The binder covered a mostly helical patch on an HTH MarR-type domain-containing protein from Actinomycetes. Tyrosines, histidines and a methionine offered surfaces to pack against, interspersed with acidic side chains and an arginine.

Target sequence: MRAHIPYLLAVASTVATRRVDEHLHHYDLTIRQHGLLTQLSHEPGLTMADLARQLGIARQSVHRLVDELVEADHVRRRPGADDRSRRLELTDTARYMLTRIDGPLTRVEADLLGDLDPDEVETLRELLQRVLAHATDDEAWLPAQ

Starting minibinder, 82 residues: MTLEELFRLAGRKSQKFADVMAEGGADAEDIDAGKKIEFMIQDVRNADSNDLEEKKEFLRWLAEKADKQTAKLRAKKAKNAN

Structure prediction before any mutation:
């Protein structure tokens, strides 16, 4: 009997997260913190509401992540009408740290997916993005043109 | 400050944290924090980056992070002494 896809995703997520988290741990980052920094790297000026939708987590959780990252000097809040409308940006320290993390994480991905050829990896990426775009109704997961 | 001066600064602050840990009262989390700081200093030293000013700012950040860890451990020791 074949495992249902949601179960496969759960197990795959656990395995992948452990390997990624072990590496991120060296930089004193959790996978959620890294995800937030990555989203800001791709789209500067996101709000907390934008990040909650893109990361698939509650607004309260984003608020906590942002506070942690501001305390760590990785994120700055730009002035706005209130916290919900404030645009967020990366510090120079965070941008540099992401450049150090990118190479090793690419190697973690290559190792995890080592039995797949490049076409299969790209197909997997596309299929996951389509699932997320449908499930979360968020354009952040739509394939790039 | 020059890049080499910043490496020495971050190294001194990392060593200070290690010294405070050696006095006692450090737990596994404190030891792990020290290992992270040492790893990141070495990672910057091994980097072939052309981003000199960003590299310098990251080393300043590491020095400050080490100071924050030292202060946190000292505060924890003071509470446990009472």
């Amino acid at each position: 009997m074949r495992a249902h896809i949601p179960y496969l995703l759960a197990v795959a997520s656990t395995v992948a997260t452990r390997r990624v988290d072990e590496h991120l741990h060296h930089y004193d980052l959790t996978i959620r913190q890294h995800g937030l920094l990555t989203q800001l790297s791709h789209e500067p000026g996101l709000t907390m509401a934008d990040l909650a939708r893109q990361l698939g987590i509650a607004r309260q959780s984003v608020h906590r992540l942002v506070d942690e990252l501001v305390e760590a000097d990785h994120v700055r809040r730009r002035p706005g009408a209130d916290d919900r409308s404030r645009r967020l940006e990366l510090t120079d320290t965070a941008r540099y740290m992401l450049t150090r993390i990118d190479g090793p994480l690419t190697r973690v991905e290559a190792d995890l997916l080592g039995d797949l050829d490049p076409d299969e990896v790209e197909t997997l990426r596309e299929l996951l993005q389509r699932v997320l775009a449908h499930a979360t109704d968020d354009e952040a997961w739509l394939p790039a043109q | 400050m020059t890049l080499e001066e910043l490496f020495r600064l971050a190294g001194r602050k990392s060593q200070k944290f290690a010294d405070v840990m050696a006095e006692g009262g450090a737990d596994a989390e404190d030891i792990d924090a020290g290992k992270k700081i040492e790893f990141m200093i070495q990672d910057v030293r091994n980097a072939d980056s052309n981003d000199l000013e960003e590299k310098k700012e990251f080393l300043r950040w590491l020095a400050e992070k080490a100071d924050k860890q030292t202060a946190k451990l000292r505060a924890k020791k003071a509470k446990n002494a009472n």

The binder's second helix ran past target residues H25 to D28 and reached R100. Its third helix lay against the target's T93, Y96 and M97 and the nearby stretch from A72 to H74. All structures and binding effects described here were computed, and none was measured. Each trial made one replacement in the reference, meaning the best design up to that point.

## Trial 1: A33M

A33, on the binder's second helix, had no lasting contact with the target. Replacing it with methionine was computed to be favorable. M33 rested against the target's D28, suggesting that the longer side chain spanned a gap that alanine could not. A33M became part of the reference.

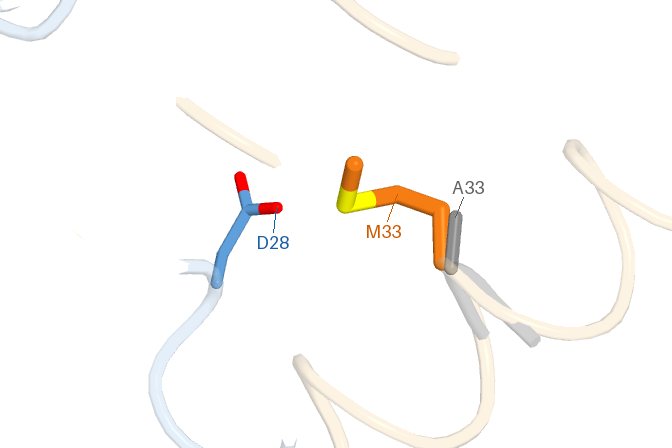
A33M beside target D28, with the old side chain in gray, the new one in orange and the target residue in blue. Throughout, dashed lines are the polar contacts of just the one model drawn; the text counts only contacts that most of the models share.

## Trial 2: F58I

On the third helix, the binder's F58 lay against target T93, Y96 and M97. Predicted affinity fell with isoleucine in its place. I58 touched Y96 and R100 but no longer T93 or M97, and binder K55 lost its contact with Y96. A compact, branched side chain probably covered this patch less well than a broad ring, and F58 stayed.

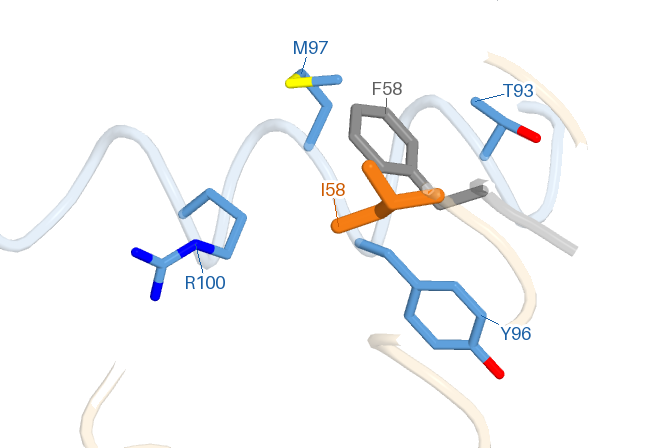
F58I with target residues T93, Y96, M97 and R100.

## Trial 3: M40E

This trial put glutamate in place of M40, a second-helix residue that leaned on the target's Y27. Predicted binding was much weaker, so methionine was retained. E40 still touched Y27, and even added a hydrogen bond to it and a salt bridge to target R100. However, the binder shifted: its D32, M33 and K36 traded contacts with target H25 or D28 for H26. The new polar interactions may not have repaid the cost of drawing a charge out of water.

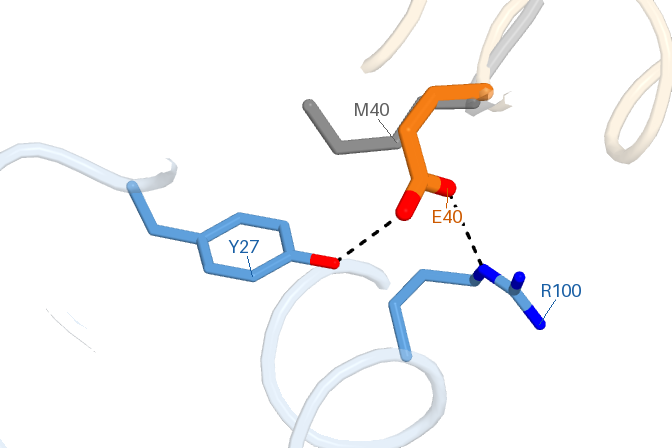
M40E with target Y27 and R100, the old binder overlaid on the new pose.

## Trial 4: F39H

The binder's F39, also on the second helix, nestled against target H26 and Y27. Histidine here was predicted to be severely damaging and was not kept. H39 made no consistent target contact, and binder D43 stopped packing against Y27. The smaller, more polar ring seemed a poor substitute for phenylalanine's hydrophobic face.

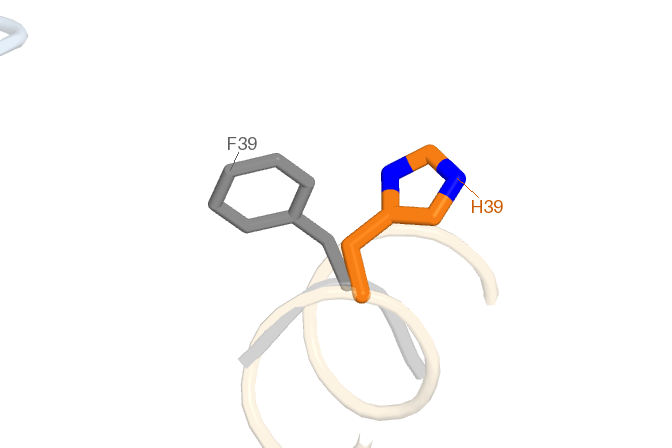
F39H, with the old binder overlaid on the new pose and no target residue near enough to draw.

## Trial 5: A47W

A47 sat in a binder loop, touching the target's R100. A change to tryptophan was expected to reduce affinity, and alanine stayed. W47 reached target Y96 as well as R100, and binder E57 also met Y96. Meanwhile, binder K55 and F58 lost their packing with Y96, and D43 with Y27. The bulky ring apparently made its contacts at its neighbors' expense.

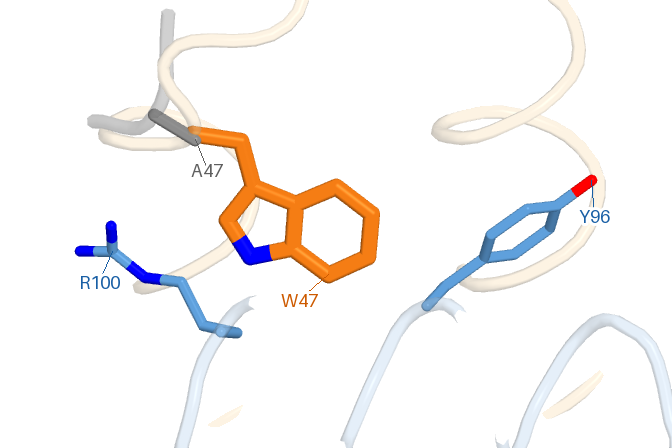
A47W beside target Y96 and R100.

## Trial 6: E54G

Glycine replaced E54, a third-helix residue that rested on target Y96 and had lain near target D92 in the starting design. Predicted affinity rose, and E54G was carried forward. G54 only grazed Y96, so added packing was an unlikely explanation. Removing a negative charge near the acidic D92 may have mattered more than the contact given up.

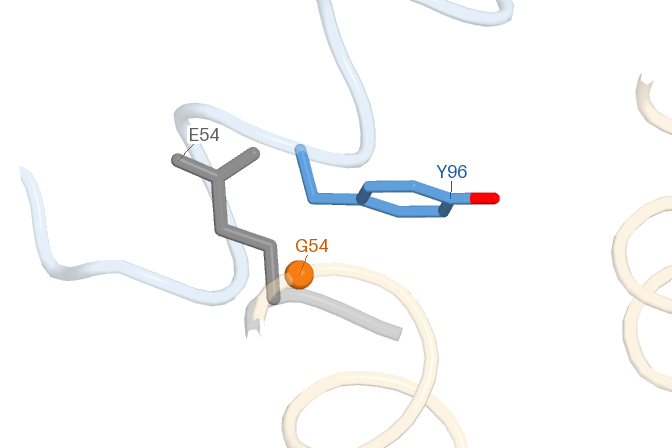
E54G next to target Y96.

## Trial 7: E57I

From the third helix, the binder's E57 just brushed target D92 and T93. Isoleucine was predicted to be tolerated, with essentially no change in affinity. I57 settled more closely against both residues, but that extra contact brought no evident benefit. The reference kept E57.

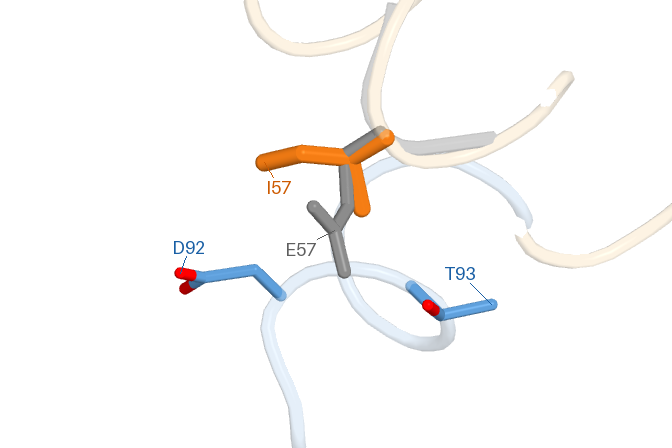
E57I with target D92 and T93.

## Trial 8: R8E

R8 lay on the binder's first helix and made no persistent contact with the target. Reversing its charge with glutamate was expected to enhance affinity, so R8E joined the reference. E8 made no persistent contact either, and the interface offered no explanation for the gain.

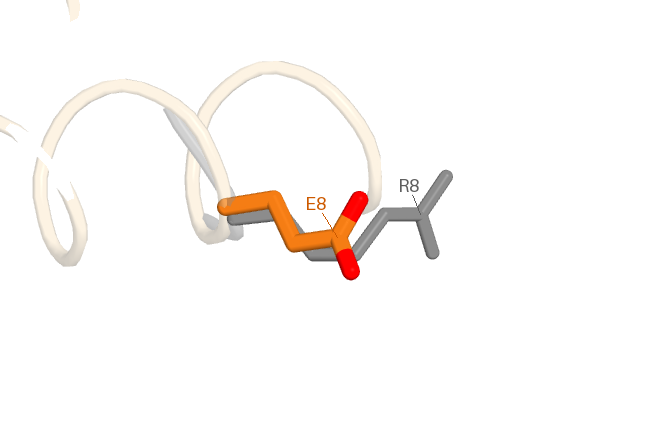
R8E, with no target residue close enough to be shown.

## Trial 9: F39V

The binder's F39, whose ring met target H26 and Y27, was changed to valine. Predicted affinity fell sharply, and phenylalanine remained. V39 touched only H26, and the losses spread: binder D43, A47 and K65 stopped packing against target Y27, R100 and D28, respectively. Together with the histidine result, this suggested that the position needed both size and hydrophobic character.

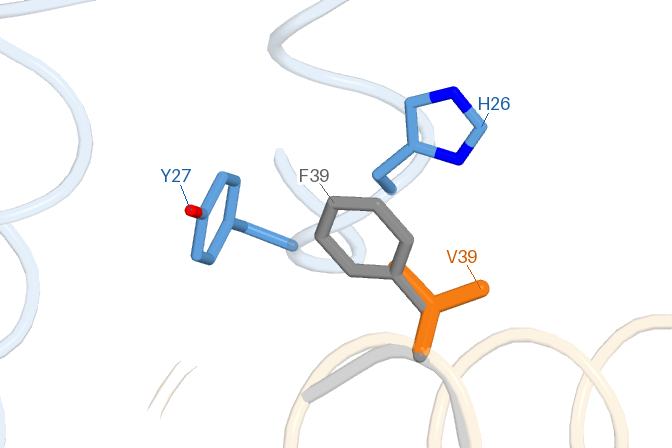
F39V beside target H26 and Y27.

## Trial 10: D51N

D51, in a binder loop, made only glancing contact with target Y96. Its replacement by asparagine left predicted binding about the same and was not adopted. N51 was equally peripheral, so the charge at this position probably mattered little.

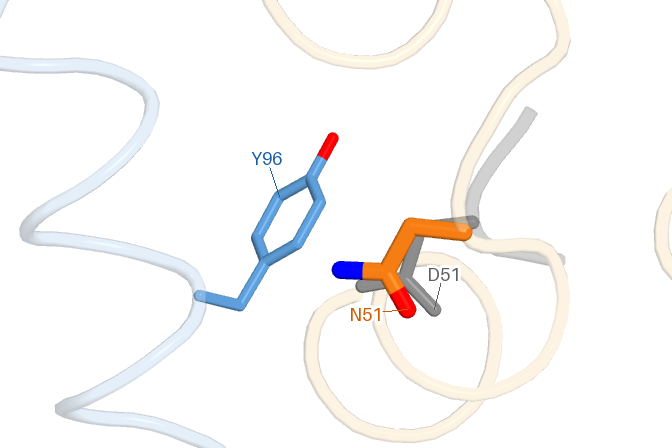
D51N near target Y96.

## Trial 11: D43E

On the second helix, the binder's D43 packed against target Y27, hydrogen-bonded to it and formed a salt bridge with R100. Lengthening it to glutamate was computed to be unfavorable. E43 kept the salt bridge and lay along R100, but let go of Y27. Binder A47 also lost contact with R100, as did binder W61 with target M97. The shorter aspartate, which stayed, appeared better sized to engage Y27 and R100 together.

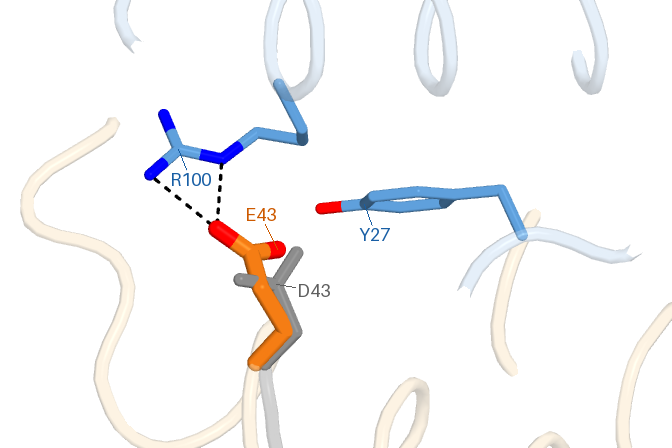
D43E with target Y27 and R100.

## Trial 12: F58H

Histidine took the place of binder F58, which covered target T93, Y96 and M97. Predicted binding was weaker, and the reference was unchanged. H58 still lay against Y96 and M97 and now hydrogen-bonded to T93, while binder D32 gained packing with target H25. As with isoleucine, the likely shortfall was the loss of a broad nonpolar ring, which a hydrogen bond did not offset.

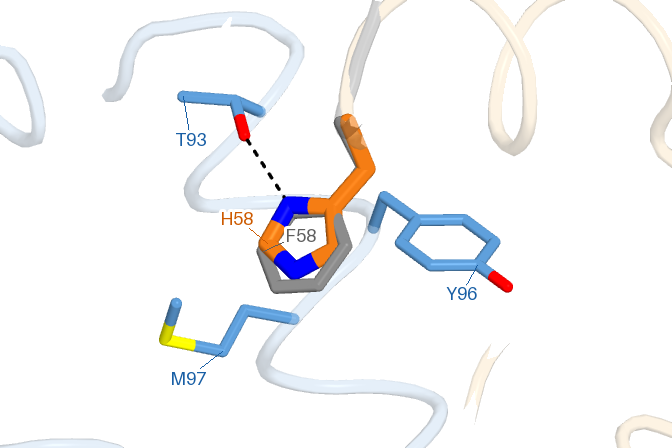
F58H among target T93, Y96 and M97.

## Trial 13: W61Q

W61, on the binder's third helix, spread across target D73, H74, T93 and M97 and hydrogen-bonded to the backbone of A72. Glutamine was predicted to be damaging, so tryptophan was retained. Q61 touched only D73 and T93 and lacked the backbone bond. Although glutamine can also donate hydrogen bonds, tryptophan's rigid ring probably positioned its donor better while covering more surface.

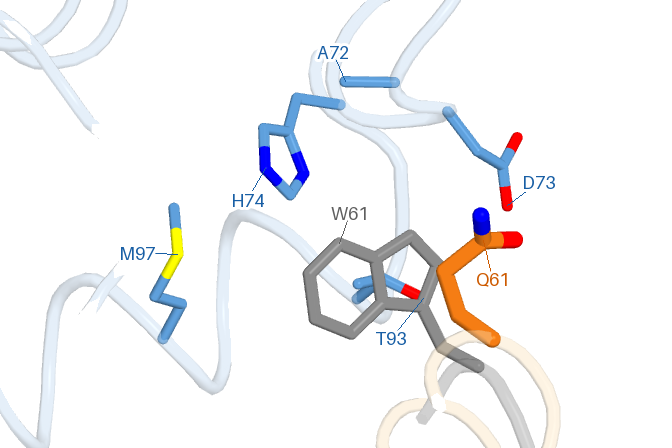
W61Q with target A72, D73, H74, T93 and M97.

## Trial 14: M33R

Arginine replaced the binder's M33, which had been resting against target D28. This was expected to reduce affinity, and methionine stayed. Despite their opposite charges, R33 formed no salt bridge with D28, nor any other stable target contact. Its flexible, charged side chain may have preferred the surrounding water.

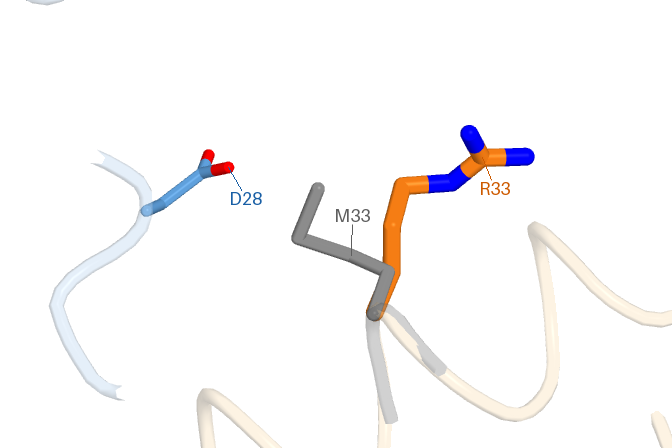
M33R and target D28.

## Trial 15: G54A

G54, which scarcely reached target Y96 from the binder's third helix, became alanine. The replacement was predicted to be tolerated, with no real gain or loss, and glycine was kept. A54 restored packing against Y96. The similar showing of these small, neutral residues supported the idea that glutamate's charge had been the liability.

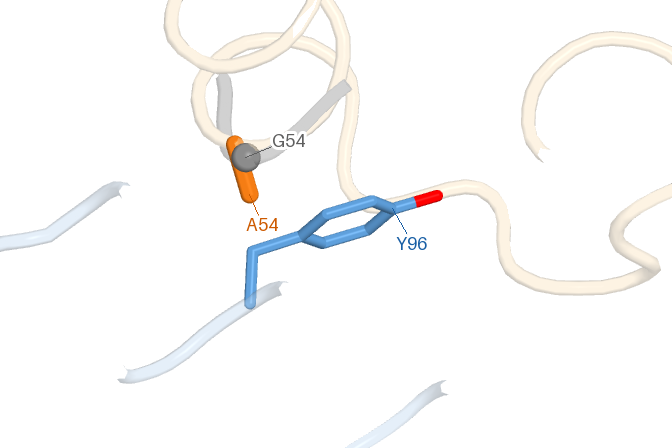
G54A next to target Y96.

## Trial 16: D43S

Serine replaced binder D43, the link between target Y27 and R100. The change was computed to be strongly unfavorable and was dropped. S43 hydrogen-bonded to both residues, with a backbone hydrogen bond to R100 as well, but the salt bridge and the packing against Y27 were gone. Set beside the milder loss with glutamate, this suggested that both negative charge and side-chain length mattered.

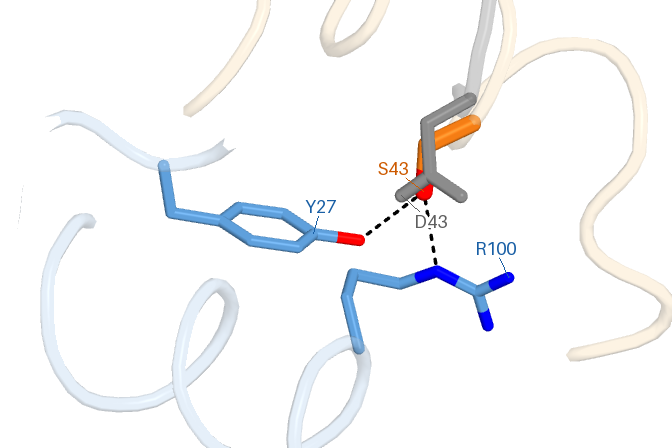
D43S with target Y27 and R100.

## The resulting design

The best design combined R8E/A33M/E54G. Its predicted binding was far stronger than that of the start, and its interface was modelled with confidence.

Final sequence: MTLEELFELAGRKSQKFADVMAEGGADAEDIDMGKKIEFMIQDVRNADSNDLEGKKEFLRWLAEKADKQTAKLRAKKAKNAN

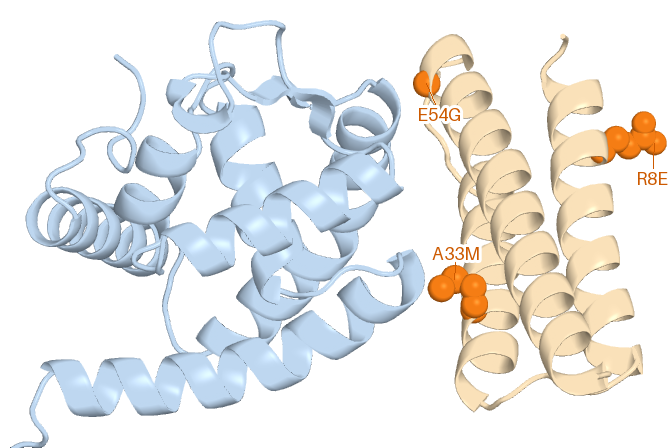
The whole final complex, with the target in pale blue, the binder in pale orange and the side chains changed by R8E/A33M/E54G as orange spheres.

For this target, the predictions favored a binder with large hydrophobic side chains at the heart of the interface: F39 and M40 against the target's H26 and Y27 patch, F58 over T93, Y96 and M97, and W61 reaching A72 to H74. They also favored aspartate at binder position 43, where it engaged both Y27 and R100. Binder D32 hydrogen-bonded to target H25, and K36 and K65 formed salt bridges with target D28, though none of these was varied.

Around that core, the preferred binder residues were methionine at 33, glycine or alanine at 54, alanine over tryptophan at 47 and, for unexplained reasons, glutamate at 8. Positions 51 and 57 were indifferent to the replacements tried. The predictions argued against shrinking the aromatic residues or making them more polar, and most strongly against giving up F39, putting an acid at 40 or removing the one at 43.